The target was Phosphotyrosine protein phosphatase I domain-containing protein.

Target sequence: MSSPDGWEGLTQATSEAPKAADIDLIYGKVFKSTEGARVLSHLRSVTIEQPTWFPGEDASFGYVRTGMAEMVRMIEKRIERSNNG

Starting antibody Fv, with heavy chain (HC) and light chain (LC) each numbered sequentially: VH: EVQLQESGPSLVKPSQTLSLTCSVTGDSIEVGYWSWIRKFPGNKLEYMGYINALGSTLYHPSLKSRISITRDTSKNQYYLQLNSVTTEDTATYYCASNLGSVWGAGTTVTVSS VL: DIVLTQSPATLSVTPGDSVSLSCRASQSVSDELHWYQQKSHESPRLLIKYASERASGIPSRFSGSGSGTDFTLSINSVETEDFGMYFCQQAYSAPRTFGGGTKLEIK

In silico complex, binder last:
Amino acid sequence: MSSPDGWEGLTQATSEAPKAADIDLIYGKVFKSTEGARVLSHLRSVTIEQPTWFPGEDASFGYVRTGMAEMVRMIEKRIERSNNG
Amino acid sequence: EVQLQESGPSLVKPSQTLSLTCSVTGDSIEVGYWSWIRKFPGNKLEYMGYINALGSTLYHPSLKSRISITRDTSKNQYYLQLNSVTTEDTATYYCASNLGSVWGAGTTVTVSS
Amino acid sequence: DIVLTQSPATLSVTPGDSVSLSCRASQSVSDELHWYQQKSHESPRLLIKYASERASGIPSRFSGSGSGTDFTLSINSVETEDFGMYFCQQAYSAPRTFGGGTKLEIK
Repeated sequence: MSSPDGWEGLTQATSEAPKAADIDLIYGKVFKSTEGARVLSHLRSVTIEQPTWFPGEDASFGYVRTGMAEMVRMIEKRIERSNNG
Repeated sequence: EVQLQESGPSLVKPSQTLSLTCSVTGDSIEVGYWSWIRKFPGNKLEYMGYINALGSTLYHPSLKSRISITRDTSKNQYYLQLNSVTTEDTATYYCASNLGSVWGAGTTVTVSS
Repeated sequence: DIVLTQSPATLSVTPGDSVSLSCRASQSVSDELHWYQQKSHESPRLLIKYASERASGIPSRFSGSGSGTDFTLSINSVETEDFGMYFCQQAYSAPRTFGGGTKLEIK
């Protein structure tokens, strides 16, 4: 999921962002490697596969954990876009 | 090209352990996530669990006391064990890659006396 | 567990018709909602990943939309090979869960 460009009026852009497909290929190359796949599995196990909220804890910790999990979900999504499945 | 193939018995008696093998060719099971999914009579699908690149597993909570997913990376195979089966475990069992981009052909297991 | 409710349970259509299949989640699954097709005597096939992205090799007559709790699979101009079962699946929260399916059959 890529955000649409929202800064058409800003005059200081000096380079175009990498195309989403180009970035997805890089993520695929890294995370389909043996060591990359092990890193991704660990990241998932400490984020997505853990509870995000605990009783008695301030809600801000839950938002932080959700944000960390969303980064890992973005990684997984880019990998899937980089290939046929 | 990646291919997955289930193997194991088609008939298991109640209270026994169901053991299945998924043989994977064309890709390494050390990369990504490798799943077991079953389809009950009546077209209901259940995601049973997966094994990840570290060899760690995540199981459906209703199966957690009875299920084991393991692997042998030297054979590029991963395995399902389901203990203490009942007739309610009668289903077609599939192994699948992450997101199910590739599925095995499926193997029908009947649990019956 | 997140429950996915698919409707209708059965759609009877004539080839050439356009149809929409619904999947509703009991709580938000963001865009981690995937669609599978299973024809008689075949293994499931991934159609749509992440709510709206066609999987490799899937014809453009298939499209997906939605986010959060309400998702739709659309088939523009159904072809004879499209008849079969369609399942949605969420991968947002463990355990991953499937909907009950929609059967697409010839009228």

All structures described here, and all gains, losses and neutral effects, were computed rather than measured.

The first mutant changed HC Asn52 to Phe in CDR-H2, where the asparagine rested against the target's Ser41. The mutation was likely to be very detrimental to binding relative to the starting design, which remained the reference. No reliable pose emerged, perhaps because a phenyl ring was too bulky so close to the target helix.

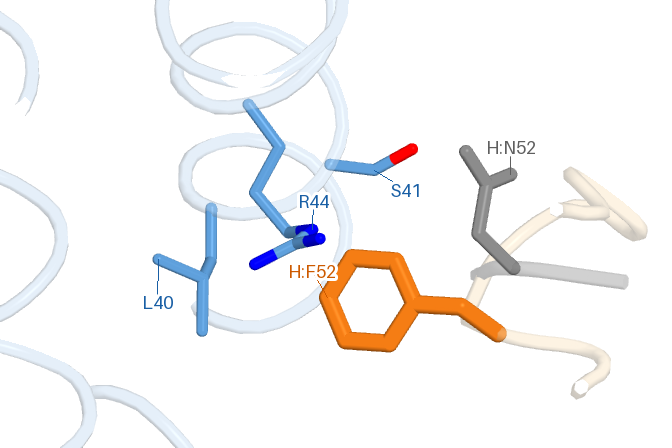
HC Asn52 to Phe near target Leu40, Ser41 and Arg44, with the old side chain gray, the new one orange and target residues blue. In every panel, a dashed line is a polar contact in that particular model; the text follows the consensus of the predictions, so the two can differ.

HC Tyr50 to His, in CDR-H2, was paired with HC Ser101 to Ile, in CDR-H3. The tyrosine hydrogen-bonded to target Arg44 and Glu49, while the serine had no consistent contact. This form was predicted to perform worse than the reference. Its placement was uncertain; the shorter histidine may have missed those partners, though the isoleucine could also have contributed.

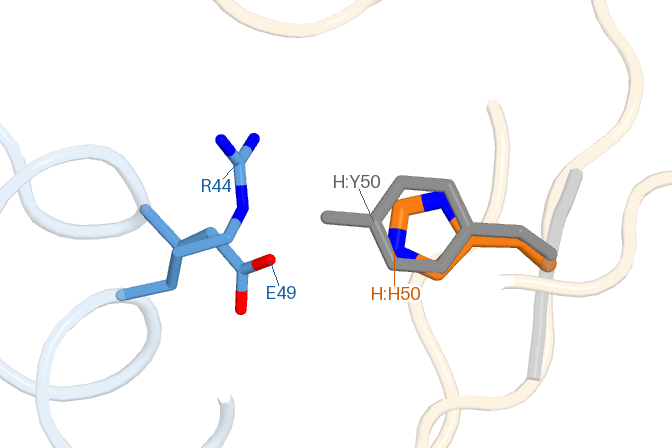
HC Tyr50 to His, with target Arg44 and Glu49.

HC Asn98 to Gln lengthened a CDR-H3 side chain that hydrogen-bonded to target Glu80. The computed effect on binding was an improvement, and this mutant became the reference. The glutamine only grazed Glu80, so the contacts did not explain the gain.

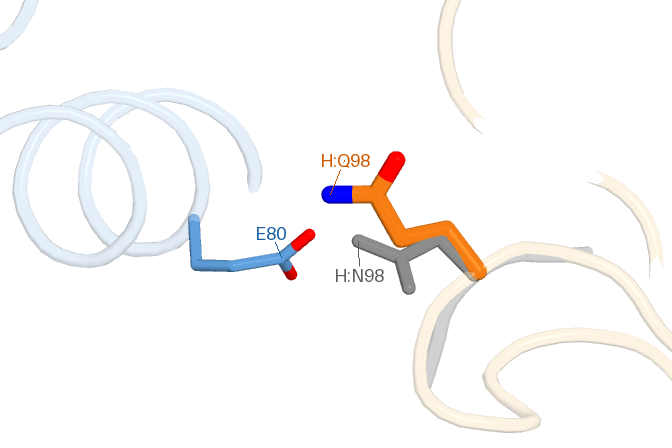
HC Asn98 to Gln, with target Glu80.

HC Leu58 to Phe replaced a CDR-H2 leucine that packed against target Glu49. It was likely to be detrimental to binding compared with the reference. The ring found no lasting contact, a loss apparently not offset by HC Ala53 gaining one with target Arg38.

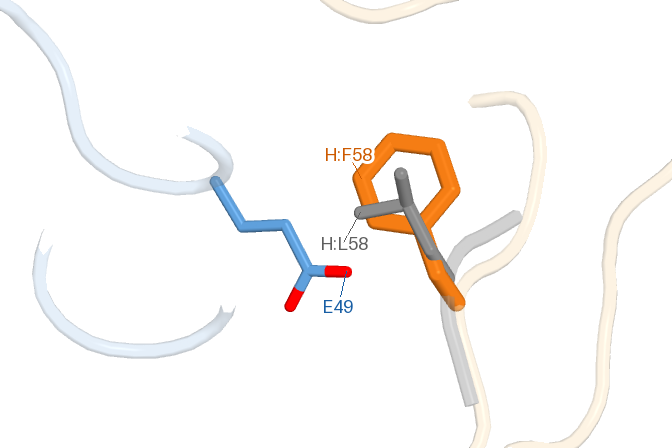
HC Leu58 to Phe, with target Glu49.

LC Ser56 to Asn altered a CDR-L2 residue that just brushed target Asn84. The mutant was predicted to perform on a par with the reference and was not kept. The asparagine made the same glancing contact, suggesting that this peripheral position contributed little.

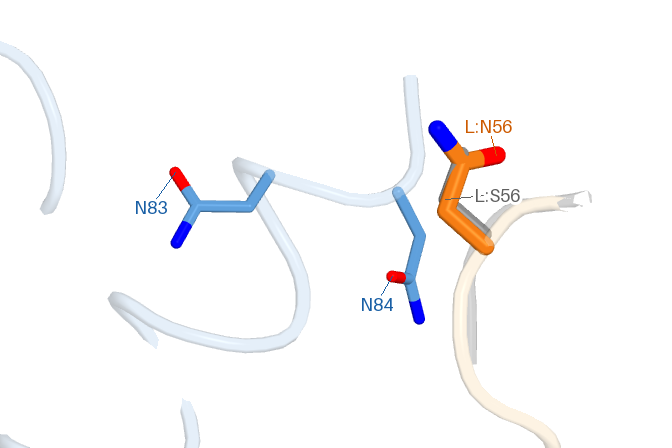
LC Ser56 to Asn, with target Asn83 and Asn84.

HC Leu54 to Phe changed the CDR-H2 side chain lying across target Arg38, Ser41 and His42. The modelled effect was a large reduction in binding. The complex could not be placed with confidence, possibly because a rigid ring fitted this helical surface less well than leucine.

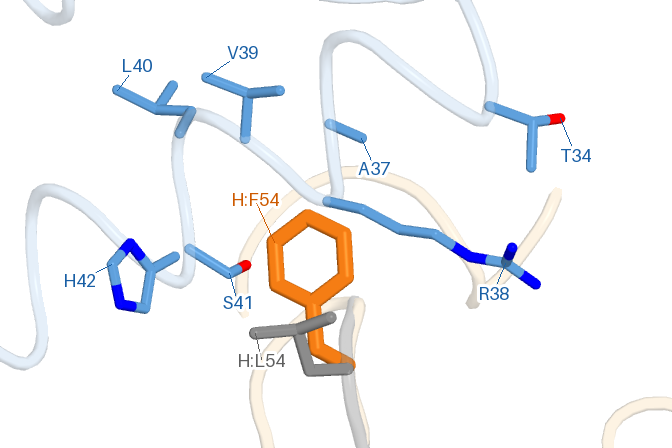
HC Leu54 to Phe, overlaid on the reference pose, with target residues including Arg38, Ser41 and His42.

HC Leu58 to Tyr and HC Leu99 to Tyr came together. The first leucine packed against target Glu49, and the second, in CDR-H3, against target Glu80. The pair was likely to be strongly detrimental to binding relative to the reference. No dependable pose was found, and either larger side chain might have crowded the interface.

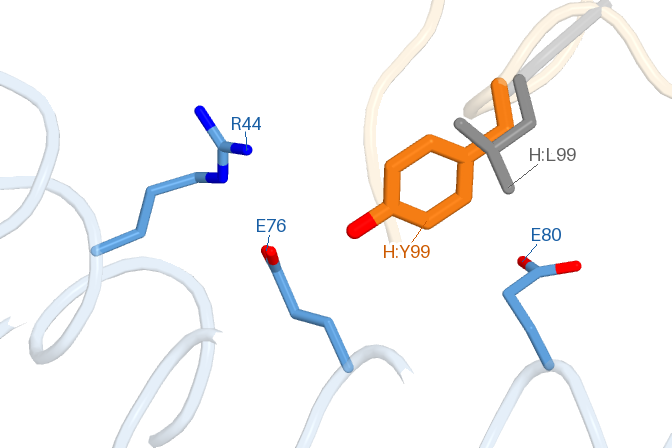
HC Leu99 to Tyr, overlaid on the reference pose, with target Arg44, Glu76 and Glu80.

The next mutant combined LC Asp31 to His, in CDR-L1, with LC Tyr92 to Asn, in CDR-L3. The aspartate formed a salt bridge with target Lys77, and the tyrosine packed against target Arg73, with a backbone hydrogen bond as well. This form was predicted to perform far worse than the reference. Its pose was unresolved, plausibly because this basic stretch lost both a complementary charge and an aromatic partner.

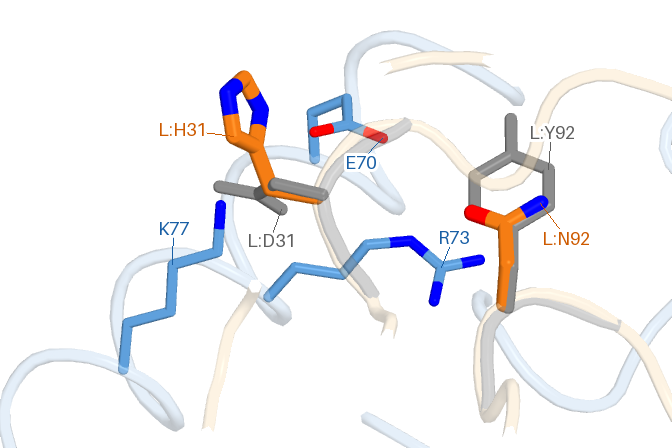
LC Tyr92 to Asn and LC Asp31 to His, overlaid on the reference pose, with target Glu70, Arg73 and Lys77.

HC Gln98 to Phe replaced the glutamine that barely reached target Glu80. The predicted effect was an improvement in binding, making this the new reference. The ring packed against target Arg44, whose long side chain and flat guanidinium probably suited an aromatic neighbor. HC Tyr33 gained packing with target Ser41 and a hydrogen bond to target Glu76, and HC Ala53 contacted target Arg38, although LC Glu32 lost its salt bridge to target Arg73.

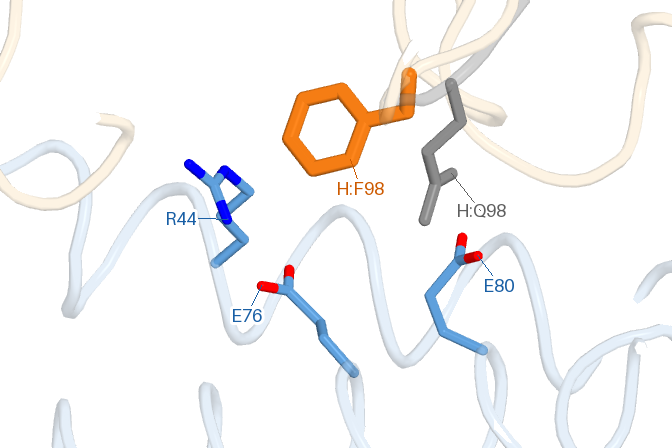
HC Gln98 to Phe, with target Arg44, Glu76 and Glu80.

HC Tyr50 to Trp was combined with HC Asn52 to Gln, enlarging both the hydrogen-bonding partner of target Arg44 and Glu49 and the residue against target Ser41. These mutations were likely to be very detrimental to binding compared with the reference. No convincing pose resulted; added bulk or the missing hydroxyl could have been responsible.

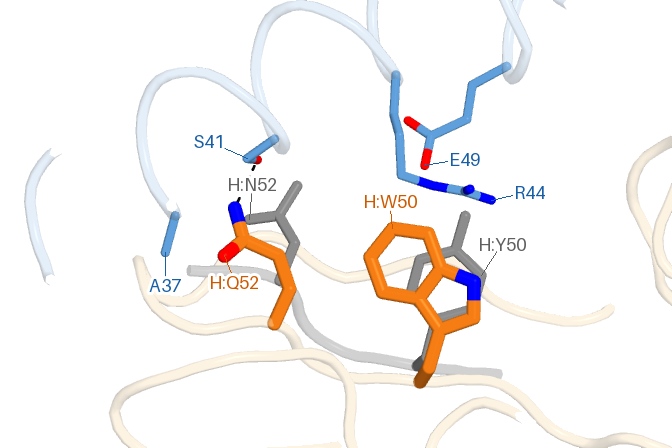
HC Tyr50 to Trp and HC Asn52 to Gln, with target Ala37, Ser41, Arg44 and Glu49.

HC Asn52 to Asp was paired with HC Leu58 to Phe, at positions touching target Ser41 and Glu49 respectively. This form was predicted to perform better than the reference and replaced it. The aspartate stayed against Ser41, the phenylalanine covered target Ser45 and Glu49, and HC Tyr50 added packing on Glu49, while HC Ala53 lost target Arg38. Aspartate kept asparagine's size and may have suited the basic surroundings. HC Phe58 had been unfavorable in an earlier background, so its value seemed to depend on context, and neither mutation could be credited alone.

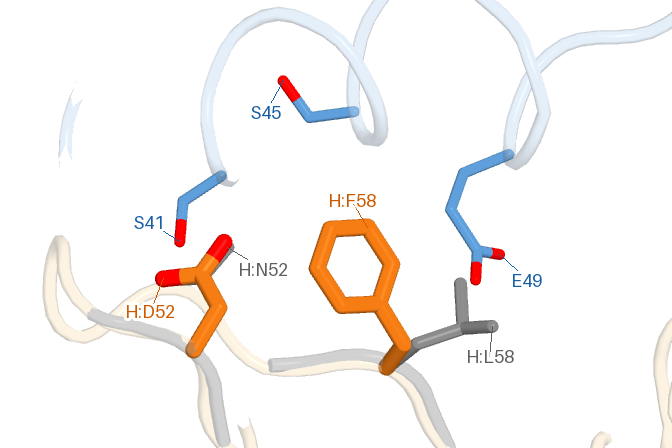
HC Leu58 to Phe and HC Asn52 to Asp, with target Ser41, Ser45 and Glu49.

HC Glu30 to Arg, in CDR-H1, accompanied LC Tyr50 to Asn, in CDR-L2. The glutamate skimmed target Thr34 and Ala37, whereas the tyrosine lay against target Lys77 and Glu80. Judged against the reference, the computed effect was a large reduction in binding. There was no trustworthy pose. Losing the ring's packing was a plausible cause, but the charge reversal could not be excluded.

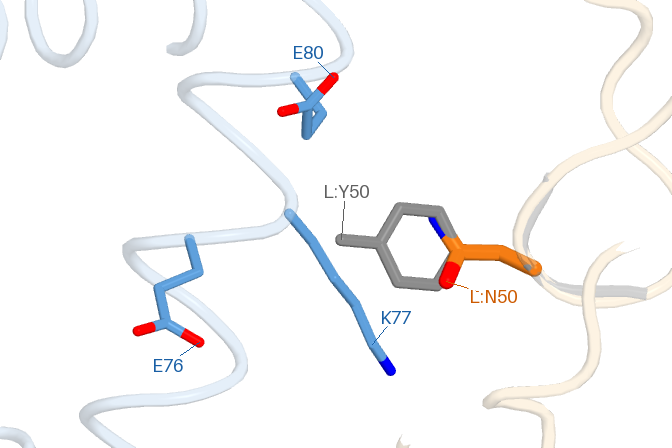
LC Tyr50 to Asn, overlaid on the reference pose, with target Glu76, Lys77 and Glu80.

HC Tyr50 to Phe removed just the hydroxyl from a residue that hydrogen-bonded to target Arg44 and Glu49 and packed against the latter. It was likely to be detrimental to binding relative to the reference. The packing survived but the hydrogen bonds did not, suggesting that the hydroxyl mattered. The loss came even though LC Arg96 no longer sat near the like charge of Arg44.

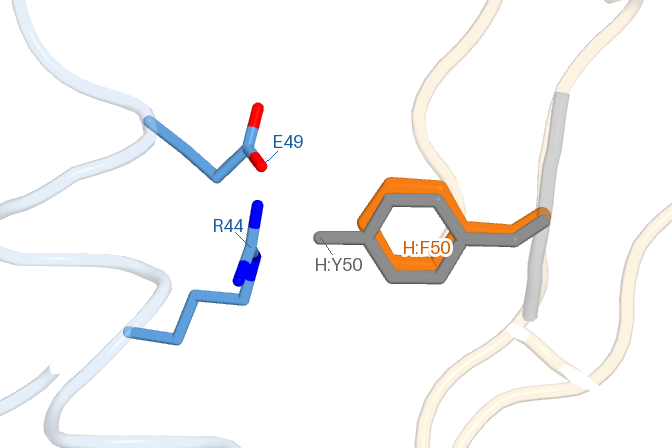
HC Tyr50 to Phe, with target Arg44 and Glu49.

HC Asp52 to Gly and HC Leu54 to Pro together changed the CDR-H2 residues resting on target Ser41 and, in the leucine's case, Arg38 and His42 too. The mutant was predicted to perform far worse than the reference. It had no well-defined pose, perhaps because glycine and proline can reshape a loop as well as remove contacts.

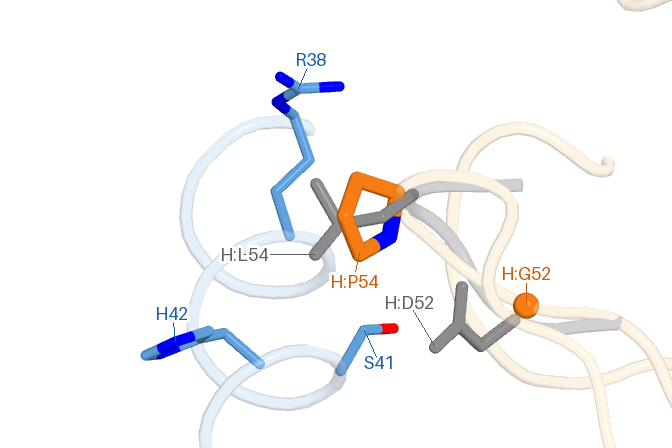
HC Leu54 to Pro and HC Asp52 to Gly, overlaid on the reference pose, with target Arg38, Ser41 and His42.

HC Leu54 to Ile came with LC Ala91 to Leu, in CDR-L3. The original leucine spanned target Arg38, Ser41 and His42, and the alanine scarcely met target Arg73. The modelled effect was a large reduction in binding. The isoleucine missed His42, and LC Leu91 still only grazed Arg73. HC Tyr33 traded its hydrogen bond to target Glu76 for one to the Ser41 backbone, while HC Tyr50 and Phe58 lost packing on target Glu49 and Ser45 respectively. Either mutation might have unsettled the fit.

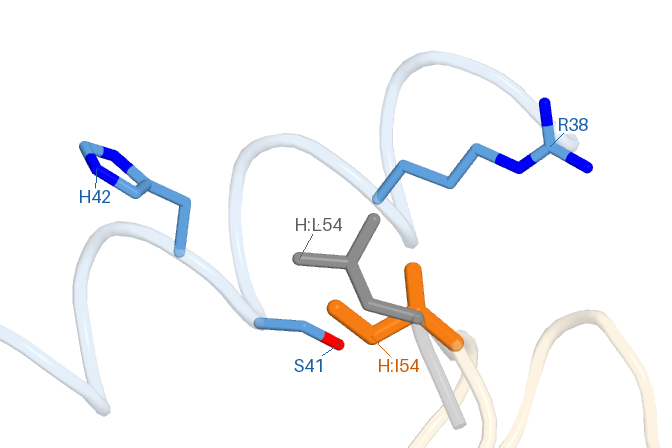
HC Leu54 to Ile, with target Arg38, Ser41 and His42.

HC Phe98 to Asn put the starting residue back in place of the ring against target Arg44. The reversion was likely to be strongly detrimental to binding compared with the reference. The hydrogen bond to target Glu80 returned, but this position's Arg44 contact vanished, as did HC Tyr50's packing on target Glu49. Aromatic packing appeared to be worth more here than that hydrogen bond.

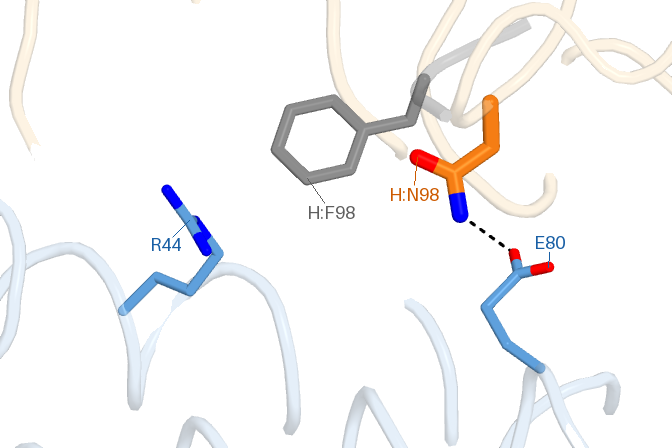
HC Phe98 to Asn, with target Arg44 and Glu80.

HC Asp52 to Leu made the side chain against target Ser41 hydrophobic. This form was predicted to perform far worse than the reference. The leucine touched both Ser41 and target Arg44, but the pose shifted and HC Tyr50 lost its packing on target Glu49. Like the earlier phenylalanine, it suggested that a larger nonpolar residue did not suit this spot.

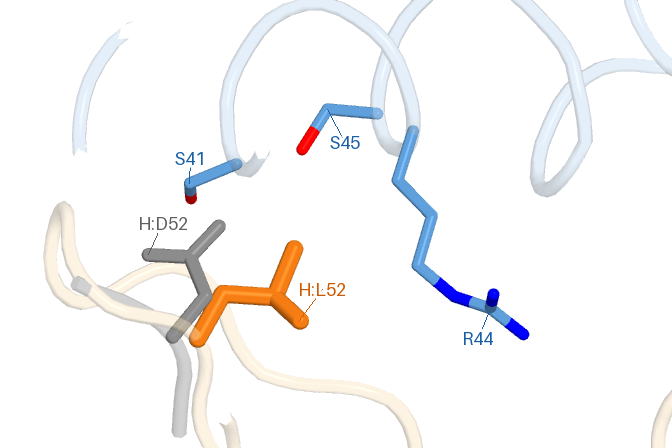
HC Asp52 to Leu, with target Ser41, Arg44 and Ser45.

The best design carried HC Asn52 to Asp, HC Leu58 to Phe and HC Asn98 to Phe. It was predicted to bind far better than the starting design, with moderate confidence in the modelled interface.

Final sequence: VH: EVQLQESGPSLVKPSQTLSLTCSVTGDSIEVGYWSWIRKFPGNKLEYMGYIDALGSTFYHPSLKSRISITRDTSKNQYYLQLNSVTTEDTATYYCASFLGSVWGAGTTVTVSS VL: DIVLTQSPATLSVTPGDSVSLSCRASQSVSDELHWYQQKSHESPRLLIKYASERASGIPSRFSGSGSGTDFTLSINSVETEDFGMYFCQQAYSAPRTFGGGTKLEIK

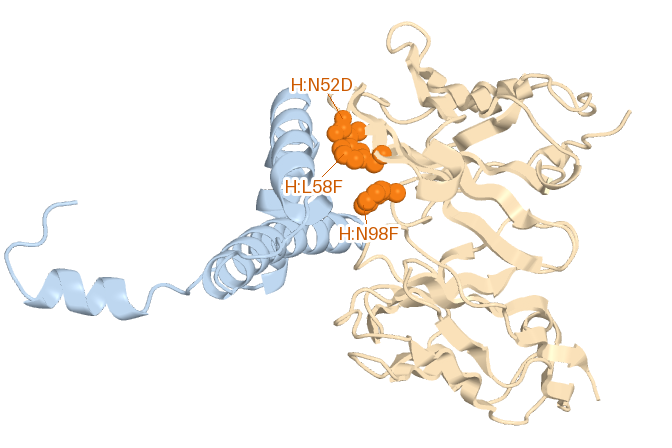
The whole final complex, with the target pale blue, the binder pale orange and side chains differing from the start as orange spheres.

On the target's helical face from Arg38 to Glu49, the predictions favored aromatic HC Phe98 and Tyr33 against Arg44, and the HC Tyr50 hydroxyl for hydrogen bonds to Arg44 and Glu49. They preferred a small polar residue at HC 52 beside target Ser41, and leucine at HC 54 across target Arg38, Ser41 and His42. HC Phe58 was favored only in the company of HC Asp52 and Phe98.

Along target Arg73 to Arg81, the best model kept acidic LC Asp31 and Glu53 opposite Lys77 and Arg81, with LC Tyr50, LC Tyr92 and HC Leu99 supplying packing, although none of these was tested alone. The predictions argued against large hydrophobic residues at HC 52, a phenyl ring at HC 54, removing the HC Tyr50 hydroxyl, and trading the ring at HC 98 for a small amide.